A phenylalanine in a loop near the N-terminus marks one side of the binding site on CTP pyrophosphohydrolase from Alphaproteobacteria. From there, the site stretches across several strands to loops containing prolines.

The target sequence is: MSRFYPEAPRASVSVLCHRDGRALLVKRGRPPFKDHWSLPGGVIELGETLQEAAARELLEETGVTAAISEPVETFDSIQRDDDGRVVTHFILTVFCGPYLSGTAVAADDAAALDWVGLEDLDGLLTTPGTPDRIRRHLAIPSAKQPDL

The starting design, a helical minibinder of 65 residues, is: MSDEEIKRRIERILLDMGFPDFFMGEDDMFEMLNRVLGIDPGDEEEVERVKRLYYEVVEEMEARR

A model of the two together, with the target as the first chain:
């Protein structure tokens, strides 16, 4: 199956769009993790840069645009079977940027969306790892450390 | 493998996945888990055991936040 034991890694993106100290999250409409909140994102399409894919996914899922520039995180998700063969391999690149325009309206496969503050994350049902990712990048400005 | 070992491995996998909004469906996720855990897809008892343990892991992760 092309989905398992792939011939190449699958590249994907997520976007931490922020406004007034809040992150724009989308609610998953289907299992796994139905009704859990996560960052907007998805797989890149052939011929897109990662930045282009990030902007496209954000716009498609939420209707908003953000100032997306440098990625803030890239990590591998590699799962192997007992023989050491690669069953799945994803590379996820996370972008962070301030809101620019658009009215946030849930679209595409998203069941809902919301602007969520850091103080509200603990009360929110999120996909695994999402709160820590938001805290890492929203609590630390994208510029160099503000303390000189 | 014990139930606790399987659950630890499932939790690690779920934390490592990153969960971009458009992600694999649940049936594909179970097939991936079976392959990673070395479960014979024809062994219905073990397949159902992994499904049960997966849901236990998810419930426990939800309870901890």
């Amino acid at each position: 199956m092309s989905r398992f034991y792939p011939e190449a890694p699958r590249a994907s993106v997520s976007v931490l769009c922020h406004r007034d100290g809040r992150a724009l999250l989308v609610k998953r409409g289907r299992p796994p993790f139905k009704d859990h909140w996560s960052l907007p994102g998805g797989v890149i399409e052939l011929g897109e840069t990662l930045q282009e894919a990030a902007a496209r996914e954000l716009l498609e899922e939420t209707g908003v645009t953000a100032a997306i520039s440098e990625p803030v995180e890239t990590f591998d998700s590699i799962q192997r079977d007992d023989d050491g063969r690669v069953v799945t391999h994803f590379i996820l690149t996370v972008f962070c940027g301030p809101y620019l325009s658009g009215t946030a309206v849930a679209a595409d496969d998203a069941a809902a969306l919301d602007w969520v503050g850091l103080e509200d994350l603990d009360g929110l049902l999120t996909t695994p790892g999402t709160p820590d990712r938001i805290r890492r990048h929203l609590a630390i400005p994208s510029a160099k450390q503000p303390d000189l | 493998m014990s139930d606790e070992e399987i659950k630890r491995r499932i939790e690690r996998i779920l934390l490592d996945m990153g969960f971009p909004d458009f992600f694999m469906g649940e049936d594909d996720m179970f097939e991936m888990l079976n392959r990673v855990l070395g479960i014979d897809p024809g062994d219905e008892e073990e397949v159902e055991r992994v499904k049960r343990l997966y849901y236990e892991v998810v419930e426990e992760m939800e309870a901890r936040r």

Every structure and every effect on binding described here is computed, not measured. Each design is made from the running best, initially the starting design, and its replacements are carried forward only if it ranks higher.

## Leu14 and Gly25

Is L14A/G25Y neutral as far as binding goes? No, it is predicted to be detrimental. Binder Leu14 originally rests against target Phe33, while Gly25 grazes target Pro31 and Pro32. Alanine shortens a hydrophobic side chain and tyrosine adds bulk to a loop. Either might hurt, but the variant cannot be placed reliably on the target.

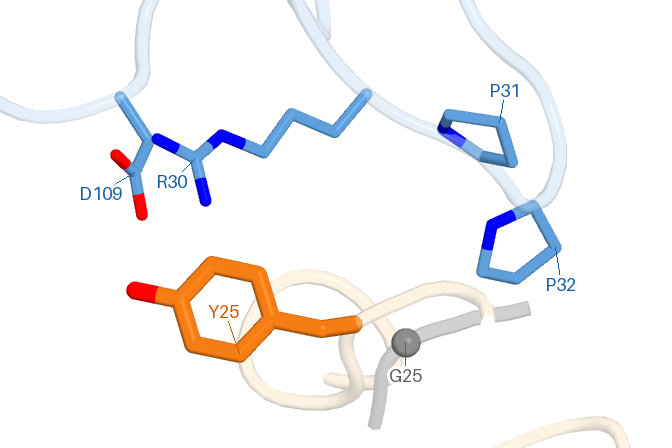
G25Y is shown with the old residue in gray, the new one in orange and target residues, including Pro31 and Pro32, in blue. Throughout, dashed lines are the polar contacts of just the one model drawn; some don't hold up in repeat predictions, and the text doesn't count them.

## Asp28 and Leu37

What is D28L/L37I likely to do to binding? Diminish it, according to the prediction. Binder Asp28 forms a salt bridge with target Arg3, which leucine cannot preserve, and Leu37 only brushes target Asp82. The variant's position is too uncertain to reveal its new contacts.

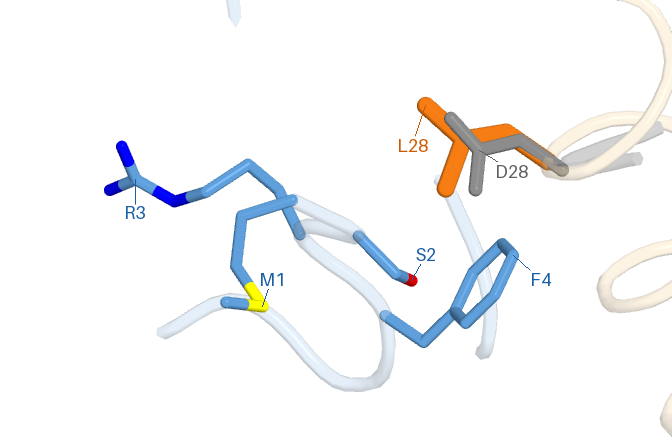
D28L is shown with target Arg3 and Phe4.

## Arg65

Does the R65Q design gain or lose affinity? It gains predicted affinity and becomes the running best. The binder's terminal arginine hydrogen-bonds to the backbone of target Asp122. Glutamine instead lies against target Leu125 and hydrogen-bonds to both the backbone and side chain of Thr126. Its amide, able to donate and accept hydrogen bonds, seems well matched to this loop.

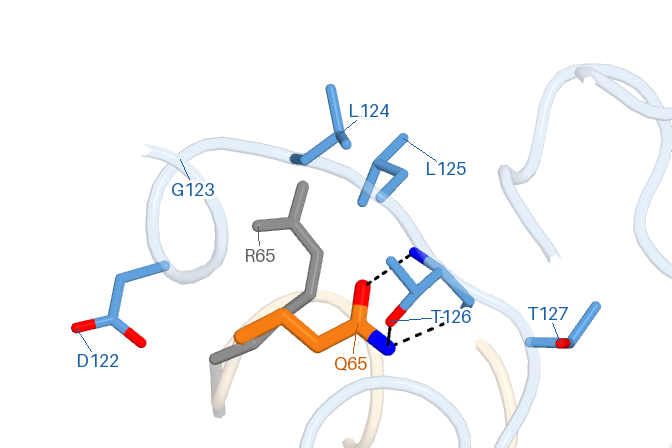
R65Q appears beside target residues Asp122 through Thr127.

## Glu31 and Glu62

Is E31V/E62Y a neutral change? No, modelled binding suffers. Binder Val31 keeps the glutamate's contact with target Phe4. Tyr62 stays against target Leu125 but gives up the hydrogen bond and packing with His36, and binder Leu15 leaves target Pro128. These losses may explain the decline, though neither replacement is tested alone.

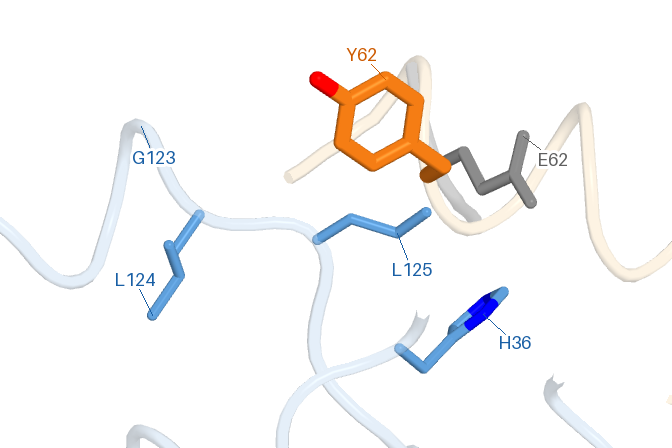
E62Y is shown with target His36 and Leu125.

## Phe23 and Leu37

What is F23Y/L37N likely to do? It is predicted to weaken binding greatly. At this stage binder Phe23 has no consistent partner, and Leu37 merely skims target Asp82. Both replacements add polarity, which might disturb the binder's own packing, but the variant has no dependable placement and the contacts leave the drop unexplained.

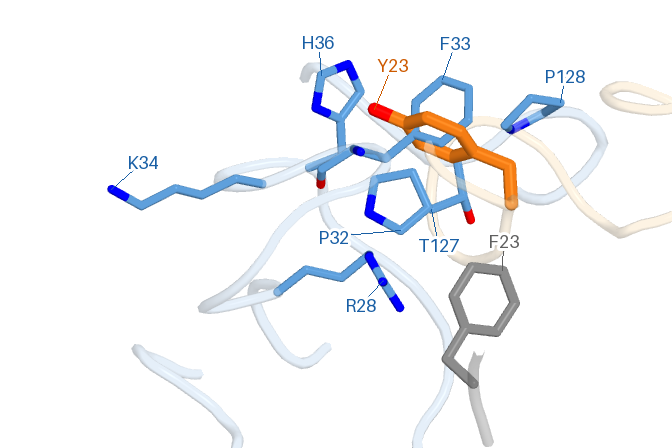
F23Y, laid onto the earlier design's pose, appears near target Arg28, Phe33 and His36.

## Phe19

Does F19A gain or lose affinity? Neither: computed affinity is about the same, so phenylalanine stays. The binder's ring meets target Phe33, Thr127 and Pro128, whereas alanine only just reaches target Leu92. Binder Val36 also loses target Gln79. Apparently these contacts are dispensable, or their loss is offset.

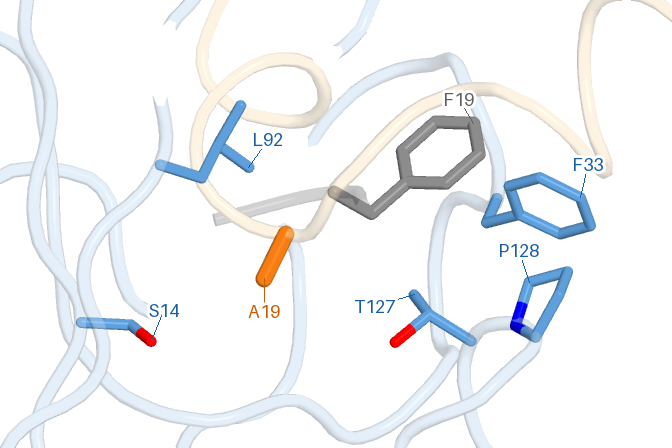
F19A is shown among target Phe33, Leu92, Thr127 and Pro128.

## Phe22 and Asp28

Is F22A/D28F neutral for binding? No, it is predicted to be beneficial, and both replacements are kept. Binder Phe22 has no lasting contact, but Ala22 makes a backbone hydrogen bond to target Arg28. Binder Phe28 trades the salt bridge with target Arg3 for aromatic packing against Phe4 and Phe90.

Elsewhere, binder Arg9 gains a salt bridge to target Asp82, Met17 a backbone hydrogen bond to target Ser77, and Pro20 contact with target Phe90, while binder Leu15 and Val36 lose contacts. Removing one ring and adding another may let the binder settle differently, so the credit belongs to the pair.

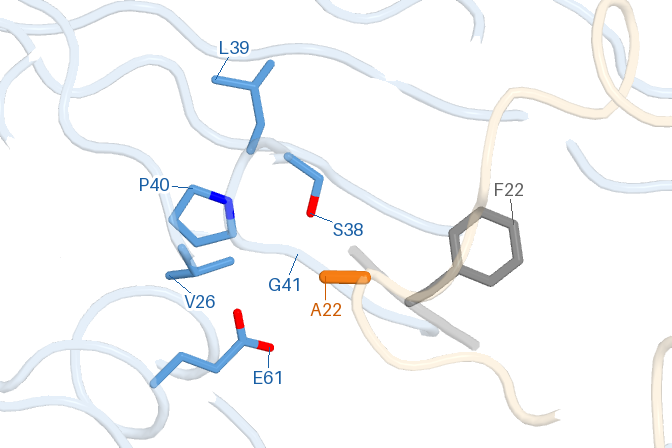
F22A, with the old binder laid onto the new pose, appears near target Val26, Ser38 and Gly41.

## Met29 and Arg35

What is M29F/R35Y likely to do to binding? It is expected to enhance it, making this the running best. Binder position 29 still meets target Pro32, and position 35 still meets target Phe4, Tyr5 and Val87. Rigid rings may cover these largely nonpolar surfaces better than flexible chains do. Among other shifts, binder Asp21 gains a salt bridge to target Arg28 as Ala22 loses its bond there, and binder Leu15 regains target Pro128.

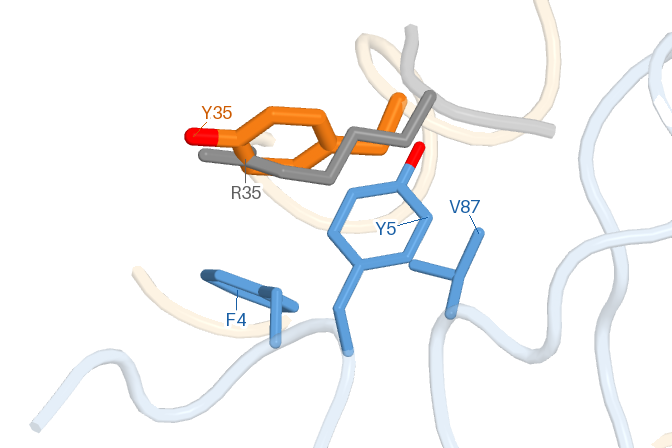
R35Y is shown with target Phe4, Tyr5 and Val87.

## Gly18 and Phe19

Does G18H/F19M raise or lower affinity? Neither, by the prediction, so it is set aside. Binder His18 leans on target Phe75, which glycine scarcely reaches. Met19 keeps the former ring's contact with target Thr127 but not Phe33, and binder Asp21 loses its salt bridge. Gains and losses may cancel.

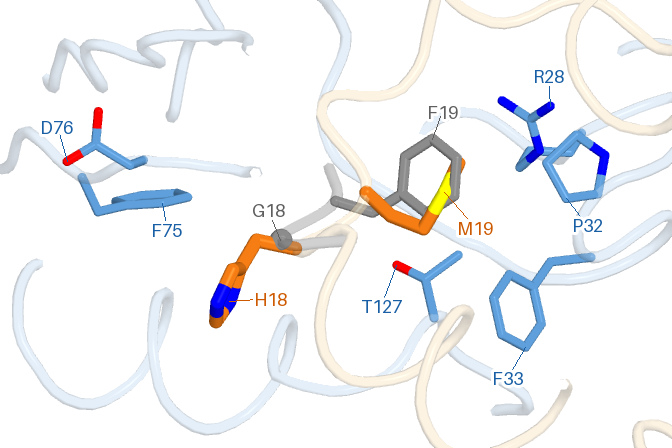
G18H/F19M appears with target Phe33, Phe75 and Thr127.

## Phe19, Asp21 and Glu62

Is F19A/D21A/E62A a neutral change? No, modelled binding improves, and all three alanines join the running best. Binder position 19 moves from target Phe33 and Thr127 to Phe75 and Leu92. Binder Ala21 exchanges the salt bridge with target Arg28 for a backbone hydrogen bond and touches Phe33, while Ala62 gives up target His36 and most of its contact with Leu125.

Binder Ala22 also regains its bond to target Arg28, and Pro20 meets target Ser77 and Phe90. Small side chains may allow a closer approach, and removing binder Asp21 may relieve repulsion from target Glu61, but no single replacement can be credited.

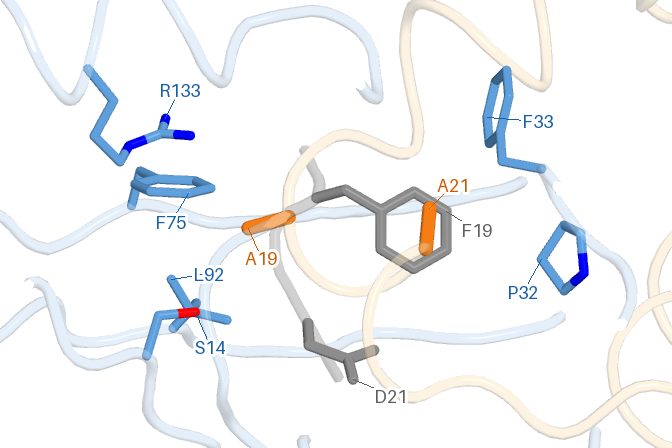
F19A/D21A, with the old binder laid onto the new pose, appears with target Phe33, Phe75 and Leu92.

## Asp16, Ala21 and Glu31

What should D16P/A21L/E31H do to binding? It is predicted to diminish it. Binder Leu21 loses the bond to target Arg28 and the contact with Phe33, only grazing Pro32. Binder His31 keeps target Phe4 but lacks the glutamate's salt bridge to Arg3. Pro16 drops faint contacts with target Ser77 and Gln79 and may strain the binder's first helix. Any of these could contribute.

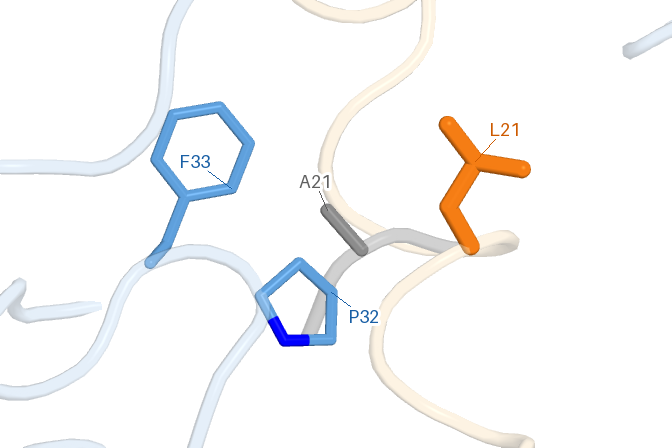
A21L is shown beside target Pro32 and Phe33.

## Phe28 and Tyr35

Does F28V/Y35R gain or lose affinity? It loses computed affinity. Binder Phe28 spans target Arg3, Phe4, Thr88 and Phe90, but valine reaches only Arg3 and Phe4. Binder Arg35 keeps the tyrosine's partners, so the shorter reach of valine seems the likelier cause. Binder Ile13 also loses its backbone hydrogen bond to target Gln79.

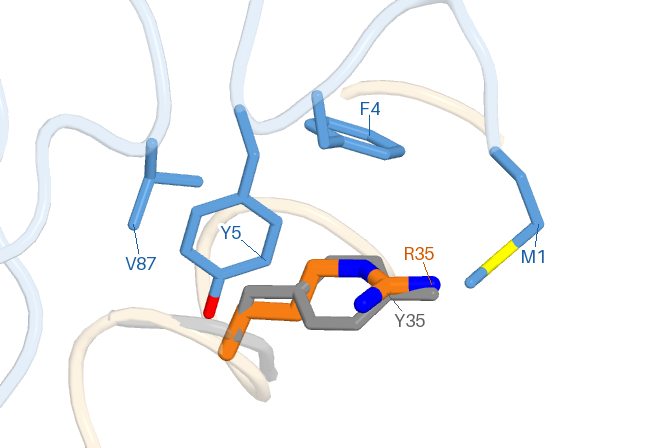
Y35R appears with target Met1, Phe4, Tyr5 and Val87.

## Asp16 and Met24

Is D16N/M24I neutral for binding? Yes, it is predicted to be, and the running best stands. Binder Asn16, like aspartate, only brushes target Ser77 and Gln79. Ile24 preserves methionine's packing against target Pro32 and Phe90 and its backbone bond to Arg28, suggesting that another hydrophobic side chain can serve here.

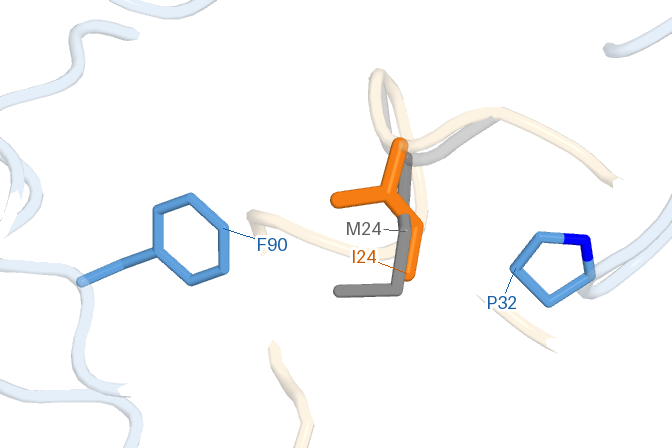
M24I is shown with target Pro32 and Phe90.

## Phe28 and Tyr54

What is F28W/Y54R likely to do? Modelled binding falls sharply. Binder Trp28 keeps all of phenylalanine's partners, but Arg54 abandons tyrosine's contact with target Pro31 and its hydrogen bond to the Phe33 backbone, touching Pro32 instead. Binder Ile13 and Met17 lose their backbone bonds to the target too. The missing tyrosine, the bulkier tryptophan or both could be responsible.

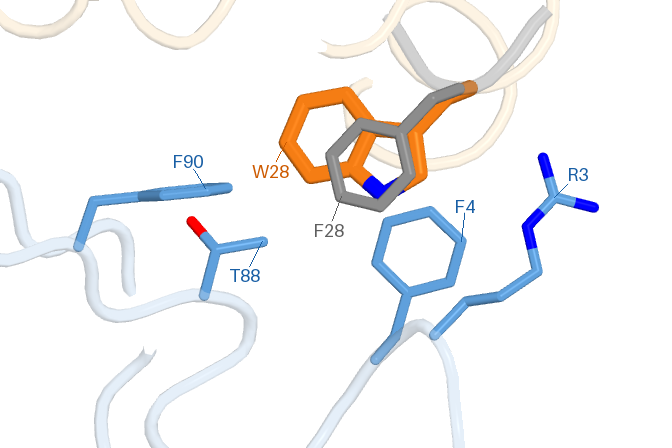
F28W appears among target Arg3, Phe4, Thr88 and Phe90.

## Met17, Phe28 and Met32

Does M17H/F28Q/M32L gain or lose affinity? It loses a great deal of predicted affinity. Binder Gln28 hydrogen-bonds to target Arg3 but leaves Phe4, Thr88 and Phe90. Leu32 keeps target Phe4 while exchanging Gln79 and Thr88 for Val87. His17 still bonds to target Ser77 but moves from Pro32 to Gln79 and Phe90. Losing the aromatic packing plausibly matters, though its share is unknown.

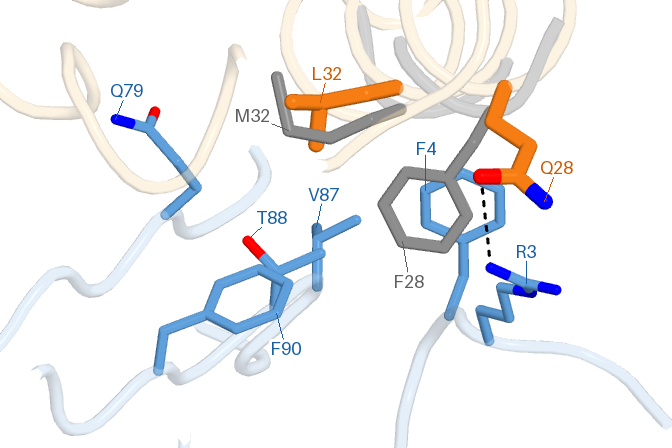
F28Q/M32L is shown with target Arg3, Phe4, Gln79, Val87, Thr88 and Phe90.

## Tyr35 and Arg52

Is Y35R/R52K a neutral change? Yes, computed binding is about the same, and neither replacement is kept. Binder Arg35 holds target Phe4 and Val87 but loses Tyr5, while position 52 has no regular target partner before or after. This tolerance of arginine points toward F28V as the trouble in F28V/Y35R.

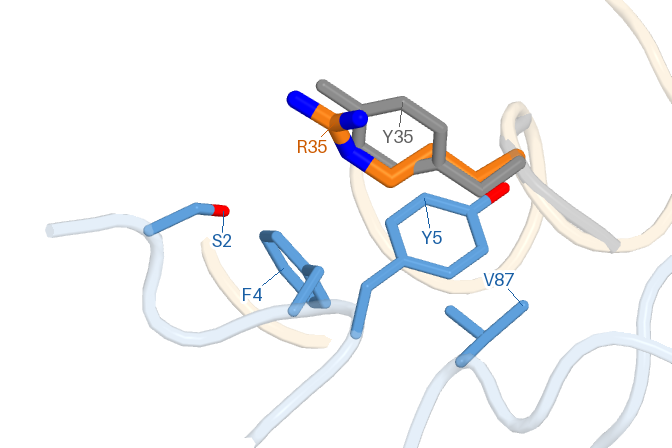
Y35R appears beside target Ser2, Phe4, Tyr5 and Val87.

## Met32 and Tyr35

What is M32F/Y35R likely to do to binding? It is expected to diminish it severely. Binder Phe32 keeps methionine's partners and adds target Val87, while Arg35 again loses target Tyr5. Because Y35R is tolerated alongside R52K, suspicion falls on M32F. Its rigid ring may displace the binder, whose Ile13, Met17 and Ala19 all lose existing contacts.

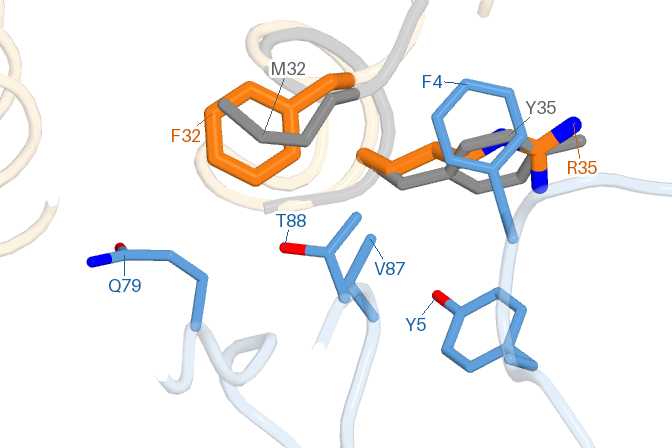
M32F/Y35R is shown with target Phe4, Tyr5, Gln79, Val87 and Thr88.

## Leu15 and Met61

Does L15F/M61S gain or lose affinity? It loses affinity in the prediction. Binder Leu15 sits against target Pro128, which the larger phenylalanine only skims, and the short, polar Ser61 gives up methionine's contact with target Phe33. Binder Ala19 also leaves target Phe75 and Leu92, and Gln65 loses a hydrogen bond to target Thr126. Poorer hydrophobic packing is a plausible cause.

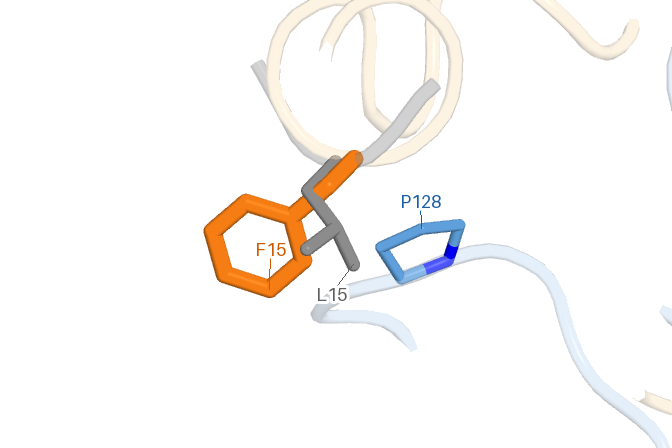
L15F appears beside target Pro128.

## The resulting design

The best design overall is the one produced by F19A/D21A/E62A. It carries F19A/D21A/F22A/D28F/M29F/R35Y/E62A/R65Q relative to the start, ranks far above it and has a confidently predicted interface.

Its sequence is: MSDEEIKRRIERILLDMGAPAAFMGEDFFFEMLNYVLGIDPGDEEEVERVKRLYYEVVEEMAARQ

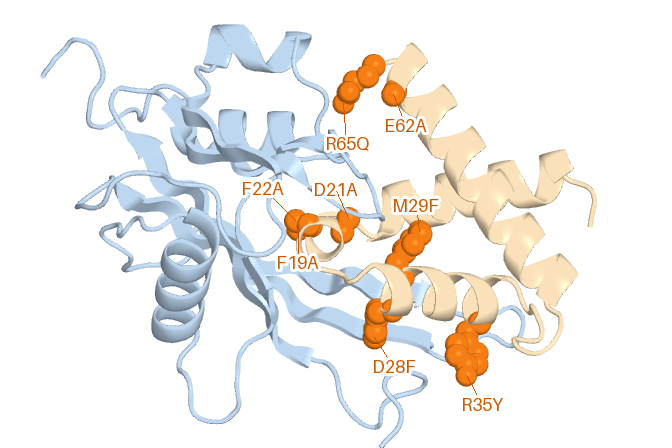
The whole complex shows the target in pale blue, the binder in pale orange and the side chains that differ from the start as orange spheres.

## What this target wants

The predictions favor hydrophobic coverage around target Phe4. Binder Phe28 reaches from there to target Phe90, supported by a flexible Met32 and by Tyr35, where arginine is also tolerated. Binder Glu31 supplies a negative charge for target Arg3. The target's Pro31 to Phe33 loop is covered by rings and nonpolar chains from binder Leu14, Phe29, Phe30, Tyr54, Tyr55 and Met61.

In the binder's second helix, they favor alanine at positions 19, 21 and 22, with backbone hydrogen bonds from 21, 22 and nearby 24 to target Arg28. Position 24 accepts methionine or isoleucine. In this arrangement, binder Pro20 and Phe23 lie against the target's strands at Phe90 and Leu92. At the binder's end, glutamine suits target Thr126.

The predictions argue against valine, glutamine or tryptophan in place of binder Phe28, a ring at 32, added bulk at 21, tyrosine at 23, and giving up Leu14, Leu15, Tyr54 or Met61. Each of these warnings comes from combined replacements, so it marks a likely risk whose individual cost remains uncertain.